Biochemist: A binder lying across a beta sheet has to displace water from a shallow surface while accommodating the charged groups around it. That is the problem posed by GrlR, a T3SS negative regulator from Bradyrhizobium.

The target sequence is: MSAGDGAKAEEARVVNGLYIFDIEMRDGKRGQARGVVVLCDGRIMGGDSYFCYTGSYTFRNGKWRGDMIVNQHTEAVGRTLAFGGREVTCGFSGDYSAGGAEVEGMALVGKTSVTFTARLTLKDAM

The starting design, a helical minibinder of 79 residues, is: MTREERIEKIVERLLSALLEGGMSIEEVGEFFRIFASPKEARKAMRLFLERLFKVSAFRYFYLIEEIEEIEREMEEEEQ

A model of the two together, with the target as the first chain:
């Protein structure tokens, strides 16, 4: 029996690649944001129809933690947007495994905060 | 912008939100629990407390036990 009784399993890592994200704001009115991000060696870059997302992450002991800045690049007339505003700062943490993540986060919007949940799914490894 | 400048900006935003009633003490604590790496979060918390004391000693003393608990949690996570 050679089952990893005395062998240490390789620590999981964040796969560099293109991910689809689905963010749900938990304030009951801002709704969702869906788009794409690239995760690459601790960096986050991506966007959707209204926002650019840039940030960084660390991964240790199964925990994925990070921060990002959300900048609105496109106005939406007559609609409430998930992040609404310039240079919205977000922090997030959660679990990452096998090309997927589920996280909770907080966005600092103006003078208040809004919590959100997010799911990331790997679409193309780099 | 350097990581130090980013931390300062985050601290300013959190402080303004707390003092203007947009965030509760618990929400500020929760942000620090999820924010970035433990090392960066500790730097931000220390700076936040320093600035909070200068503008509201009452809130500083109310918050300091929560921050110390968060720091203990982070030390355990890192070990």
């Amino acid at each position: 029996m050679s089952a990893g009784d005395g062998a240490k399993a390789e620590e999981a890592r964040v796969v560099n690649g293109l991910y689809i994200f689905d963010i749900e704001m938990r304030d009951g009115k801002r709704g969702q944001a869906r788009g794409v991000v690239v995760l690459c060696d601790g960096r986050i870059m991506g966007g959707d129809s209204y926002f650019c997302y840039t940030g960084s992450y660390t991964f240790r002991n199964g925990k994925w933690r990070g921060d990002m800045i959300v900048n609105q690049h496109t106005e939406a007339v007559g609609r409430t947007l998930a992040f609404g505003g310039r240079e919205v700062t977000c922090g997030f943490s959660g679990d990452y495994s096998a090309g997927g993540a589920e996280v909770e986060g907080m966005a600092l919007v103006g003078k208040t905060s809004v919590t959100f949940t997010a799911r990331l799914t790997l679409k193309d490894a780099m | 912008m350097t990581r130090e400048e980013r931390i300062e900006k985050i601290v300013e935003r959190l402080l303004s939100a707390l003092l203007e009633g947009g965030m509760s003490i618990e929400e500020v604590g929760e942000f620090f629990r999820i924010f970035a790496s433990p090392k960066e979060a500790r730097k931000a918390m220390r700076l936040f407390l320093e600035r909070l004391f200068k503008v509201s000693a009452f809130r500083y003393f109310y918050l300091i036990e929560e921050i110390e608990e968060i720091e203990r949690e982070m030390e355990e996570e890192e070990q």

Structural biologist: All the structures here are predicted, and every verdict on binding is computed from their interfaces rather than measured.

Biochemist: The first mutant of the binder carries K9E and R72K. K9, in helix 1, forms a salt bridge with target E87, while R72, in helix 4, has no lasting contact. What happens?

Structural biologist: It scores about level with the start, which remains the working design. E9 now faces a like charge in target E87, so the bridge probably contributes little, perhaps because water screens it.

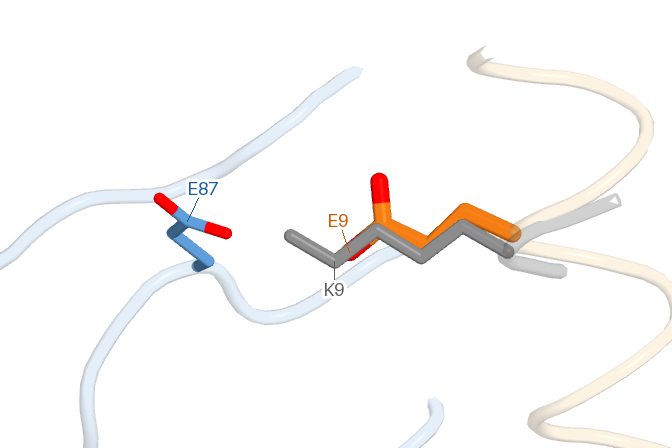
K9E beside target E87, with the old side chain gray, the new one orange and target residues blue. Each close-up shows one of several predicted models, with close polar atoms joined by dashes; the text goes by what most predictions agree on, which may be fewer bonds.

Biochemist: What about L14M with G22Q? L14, in helix 1, rests against target L108, and the loop residue G22 only grazes target K111, T112 and S113.

Structural biologist: That pair scores below the working design. No reliable placement emerges for the binder. Methionine may fit less well, or the loop may need glycine's flexibility, but the effects cannot be separated.

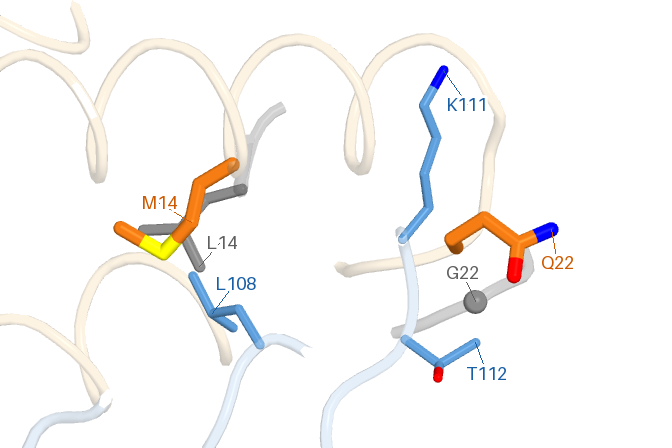
G22Q and L14M with target L108, K111 and T112.

Biochemist: Next come E20S and E78V. E20, in helix 1, lies against target K111 and pairs with its charge. E78, in helix 4, has a backbone hydrogen bond with target R60.

Structural biologist: This mutant scores above the working design and replaces it. S20 still touches target K111 without the salt bridge, and V78 has no stable partner. Binder F35 trades its backbone hydrogen bond with target R65 for packing on target G91, and binder E40 no longer sits near target D67. Relief of that repulsion may help, though neither mutation can take the credit alone.

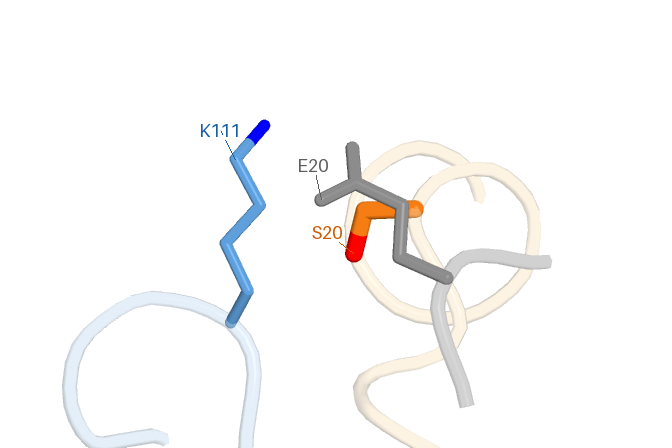
E20S next to target K111.

Biochemist: And I34N with F35K, in helix 2? Both old residues cover target G91. I34 also contacts target F92, G105 and M106, and makes a backbone hydrogen bond with target R65.

Structural biologist: The mutant scores far below the working design, and its position on the target becomes uncertain. Glycines have no side chains, so they leave room on a sheet for a partner's nonpolar groups. Burying an amide and a charge there probably costs too much lost hydration.

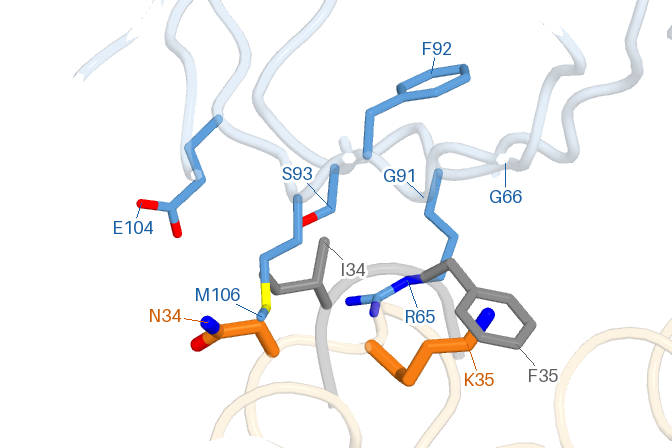
I34N and F35K laid onto the earlier design's pose, near target R65, G91, F92 and M106.

Biochemist: Suppose we take E30R and A36R. E30, in helix 2, touches target M106, and A36, in the following loop, has a backbone hydrogen bond with target R65.

Structural biologist: Together they score below the working design. Both contacts survive, so they don't explain the drop. Added positive charge near target R65 is one possible cause.

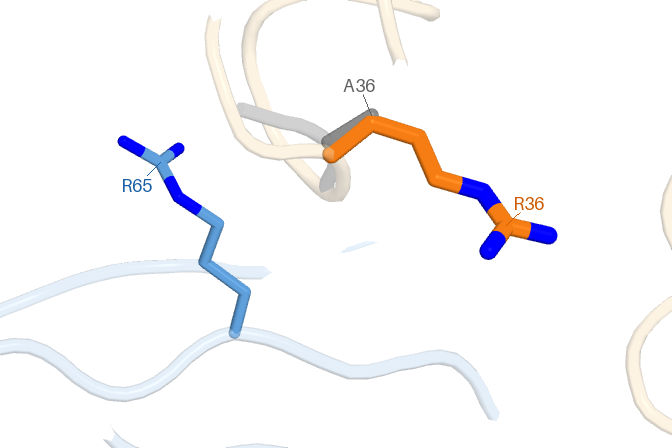
A36R alongside target R65.

Biochemist: How does R6K fare with G22Q? R6, in helix 1, hydrogen-bonds to target S56 and forms a salt bridge with target D67. G22 skims target K111, T112 and S113.

Structural biologist: This combination scores far below the working design, with no dependable docking arrangement. Lysine keeps the charge but lacks arginine's broad guanidinium group, which can engage two partners at once. That makes R6K a plausible cause, although G22Q may contribute.

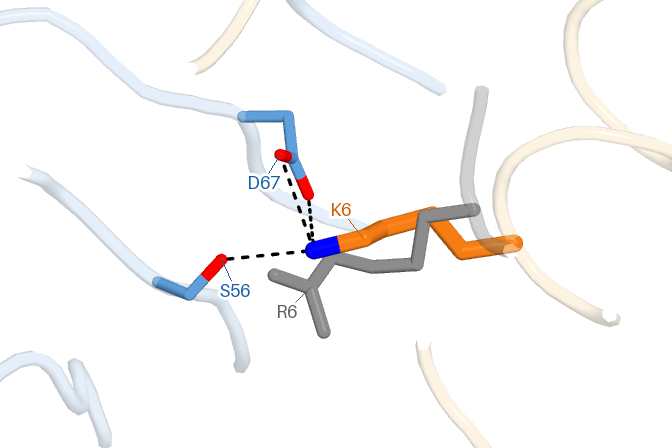
R6K with target S56 and D67.

Biochemist: What does F35I do alone? The phenylalanine, at the end of helix 2, sits on target G91.

Structural biologist: It scores above the working design and is carried forward. I35 covers both G66 and G91 of the target, suggesting that a compact branched side chain fits this patch better than a ring. Elsewhere, binder R13 and E27 gain hydrogen bonds to target T89 and S113, respectively. Target L108 now meets binder A17 instead of L14 and F31, so the benefit may include a wider resettling.

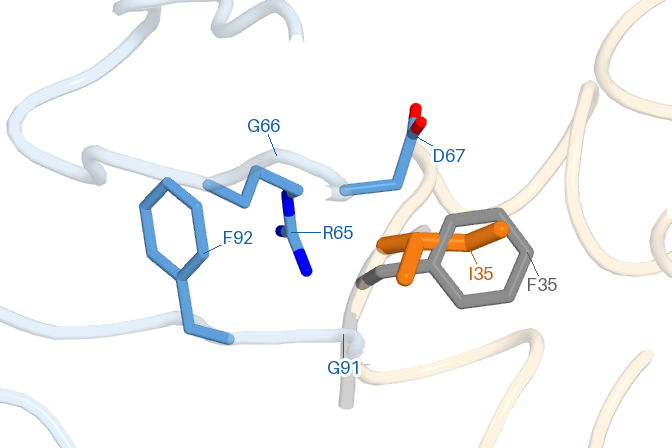
F35I among target R65, G66, D67, G91 and F92.

Biochemist: Then R6V. At this stage the arginine lies against target G55 and S56 and keeps its salt bridge with target D67.

Structural biologist: Valine scores far below the working design, and the binder cannot be placed with confidence. This single mutation shows that position 6 matters in the predictions. A short, uncharged side chain presumably cannot replace the link to the aspartate.

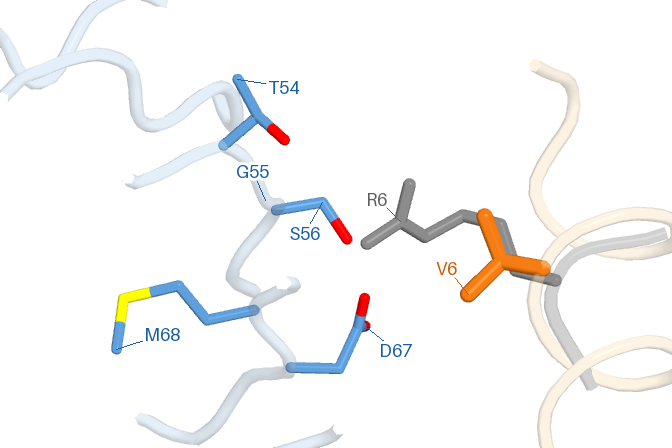
R6V near target G55, S56 and D67.

Biochemist: What if R6K comes with F31I? R6 has those same partners, and F31, in helix 2, spreads across target T89, C90, G91 and M106.

Structural biologist: The result scores far below the working design, again without a trustworthy placement. Isoleucine may cover too little of the surface that the ring spans. However, both mutants containing R6K fare badly, so we cannot assign the loss to F31I.

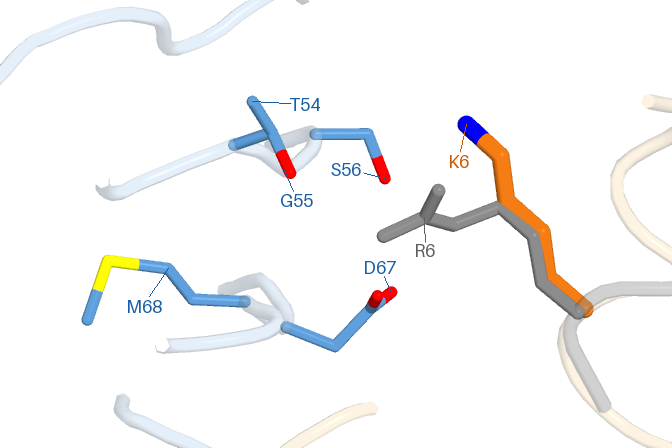
R6K laid onto the earlier design's pose, beside target G55, S56 and D67.

Biochemist: I34L just moves a branch in the side chain. The isoleucine currently touches target G91, F92 and M106. Does that register?

Structural biologist: Yes, it scores above the working design and takes its place. L34 keeps those partners and adds target G105, while binder R6 loses its touch on target G55. Branching farther from the backbone probably lets leucine fill the space over the glycines better, and leucine also generally favors helices.

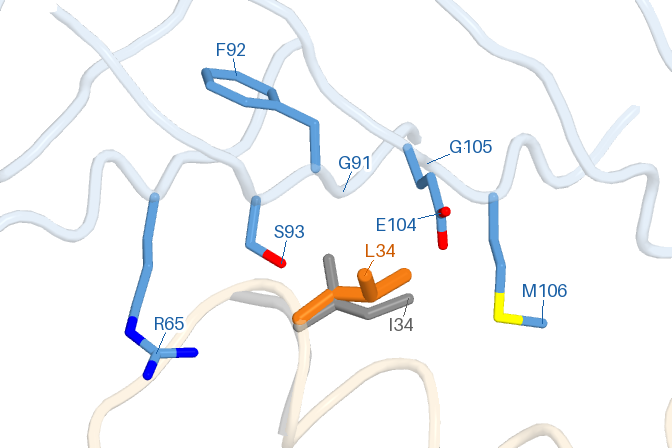
I34L with target G91, F92, G105 and M106.

Biochemist: Now M23I and R33S. M23, in the loop after helix 1, contacts target L108 and S113. R33, in helix 2, makes a backbone hydrogen bond with target R65.

Structural biologist: The pair scores above the working design, so both mutations stay. I23 lies against target T112 and S113, and S33 preserves the backbone bond. Isoleucine may suit the loop, or removing a positive charge near target R65 may help; this mutant doesn't distinguish them.

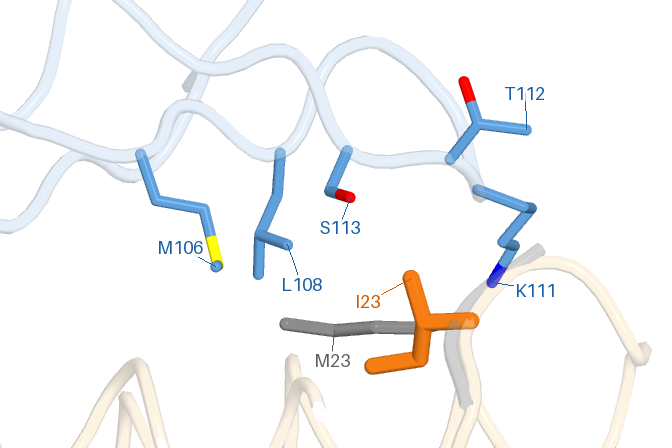
M23I near target L108, T112 and S113.

Biochemist: What about I10K, in helix 1, where the isoleucine leans on target D67?

Structural biologist: That scores far below the working design. K10 touches target D67 and T89 and hydrogen-bonds to the backbone of target M68, while target L108 switches from binder L14 to A17. The added contacts alone would mislead you. No salt bridge appears with the aspartate, so the likely cost is a partly buried charge without adequate compensation.

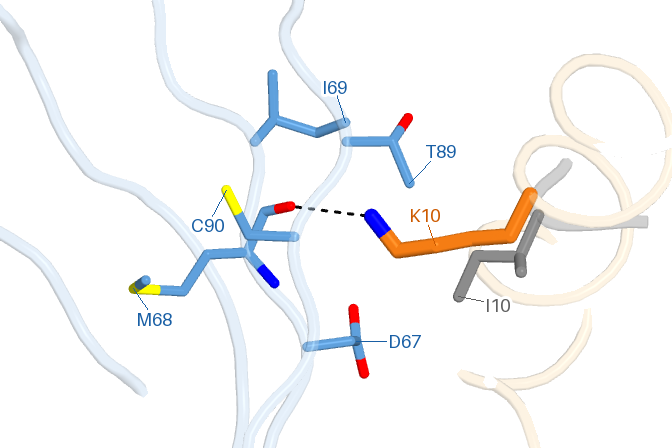
I10K among target D67, M68 and T89.

Biochemist: Suppose I23M and L34I restore two earlier residues. I23 contacts target T112 and S113, and L34 covers target G91, F92, G105 and M106.

Structural biologist: The double reversal scores below the working design. M23 exchanges target T112 for L108. I34 loses target G105, though it gains a backbone hydrogen bond with target R65. This agrees with the earlier preference for leucine at 34, but leaves the separate value of I23 unresolved.

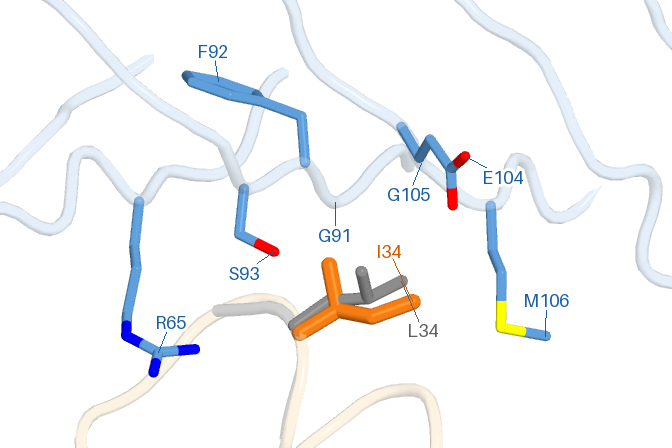
L34I beside target R65, G91, F92, G105 and M106.

Biochemist: And E27L? That glutamate, in helix 2, hydrogen-bonds to target S113.

Structural biologist: With leucine there, the mutant scores far below the working design. L27 finds no consistent contact, and the binder shifts. Binder R13 loses its packing and backbone hydrogen bond with target E87, and binder S20 leaves target K111. The glutamate may help set the alignment of both helices, which would explain losses so far from the mutation.

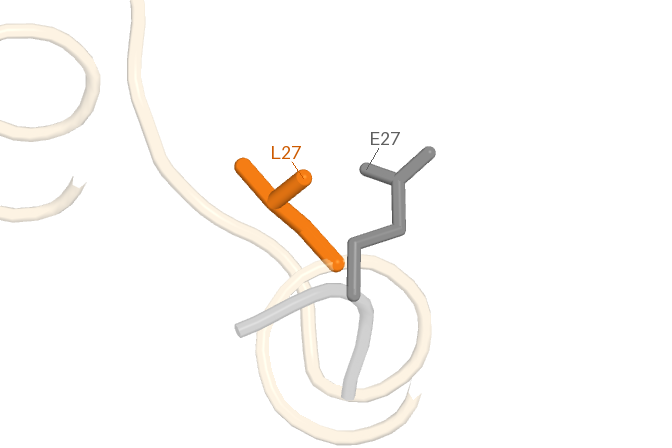
E27L with the old binder laid onto the new pose and no target residue close enough to be drawn.

Biochemist: How about S16W? The serine, in helix 1, has a hydrogen bond to target K111.

Structural biologist: Tryptophan scores below the working design. It packs against target G110 and K111, but the hydrogen bond goes. Binder R13 also loses its salt bridge and packing with target E87, and binder F31 loses target T89. The bulky ring seems to gain local contact at its neighbors' expense.

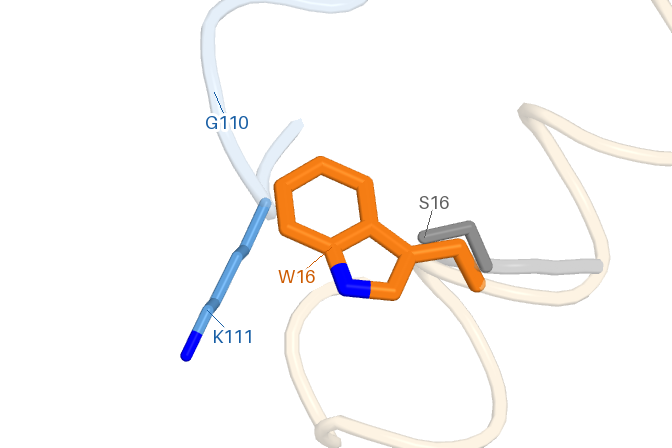
S16W next to target G110 and K111.

Biochemist: What happens with I35F in this background? I35 lies over target G66 and G91.

Structural biologist: Restoring the ring scores below the working design. F35 leaves the glycines for target D67 and a backbone hydrogen bond with target R65. Helix 1 gains contacts, including a salt bridge from binder R3 to target D67, but binder I10, R13 and I23 each lose an interaction. Isoleucine is thus preferred in both backgrounds, probably for its fit over the glycines.

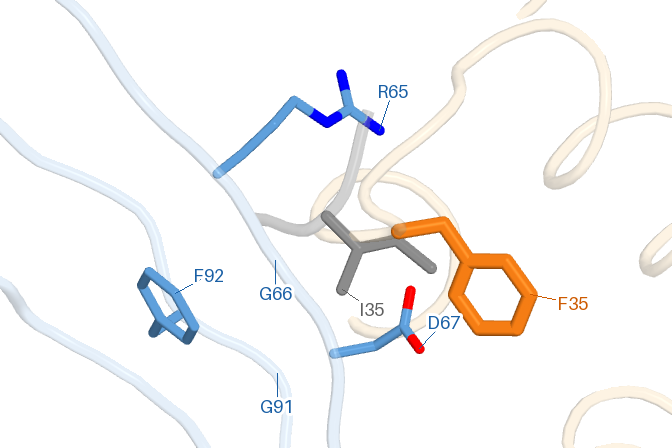
I35F among target R65, G66, D67, G91 and F92.

Biochemist: Which design comes out best overall?

Structural biologist: The one carrying E20S, M23I, R33S, I34L, F35I and E78V. It scores far above the start and has a confidently predicted interface, though whether it really binds is unknown.

Its sequence is: MTREERIEKIVERLLSALLSGGISIEEVGEFFSLIASPKEARKAMRLFLERLFKVSAFRYFYLIEEIEEIEREMEEEVQ

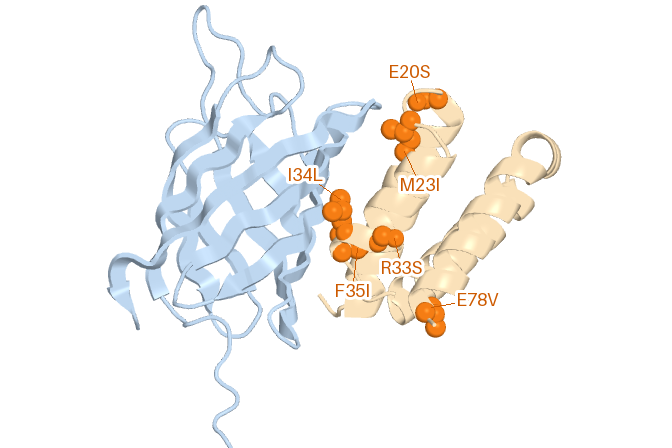
The whole final complex, with the target pale blue, the binder pale orange and side chains that differ from the start as orange spheres.

Biochemist: So what does this target want from a binder?

Structural biologist: The predictions favor a nonpolar center shaped to the target's glycine-rich strands. That means binder leucine at 34 over target G91, F92, G105 and M106, and isoleucine at 35 over target G66 and G91. Binder F31 packs alongside, with L14 and I23 nearby, although none of these three is varied alone.

Around that center, they favor well-placed polar groups: arginine at 6 for target S56 and D67, glutamate at 27 for target S113, and a small serine at 16 for target K111. Binder R13 pairs with target E87, whereas the salt bridges from binder positions 9 and 20 appear dispensable.

They disfavor polar or charged replacements at 34 and 35 together, lysine in place of the nonpolar residue at 10, large rings at 16 or 35, and nonpolar substitutes for the binder's R6 or E27.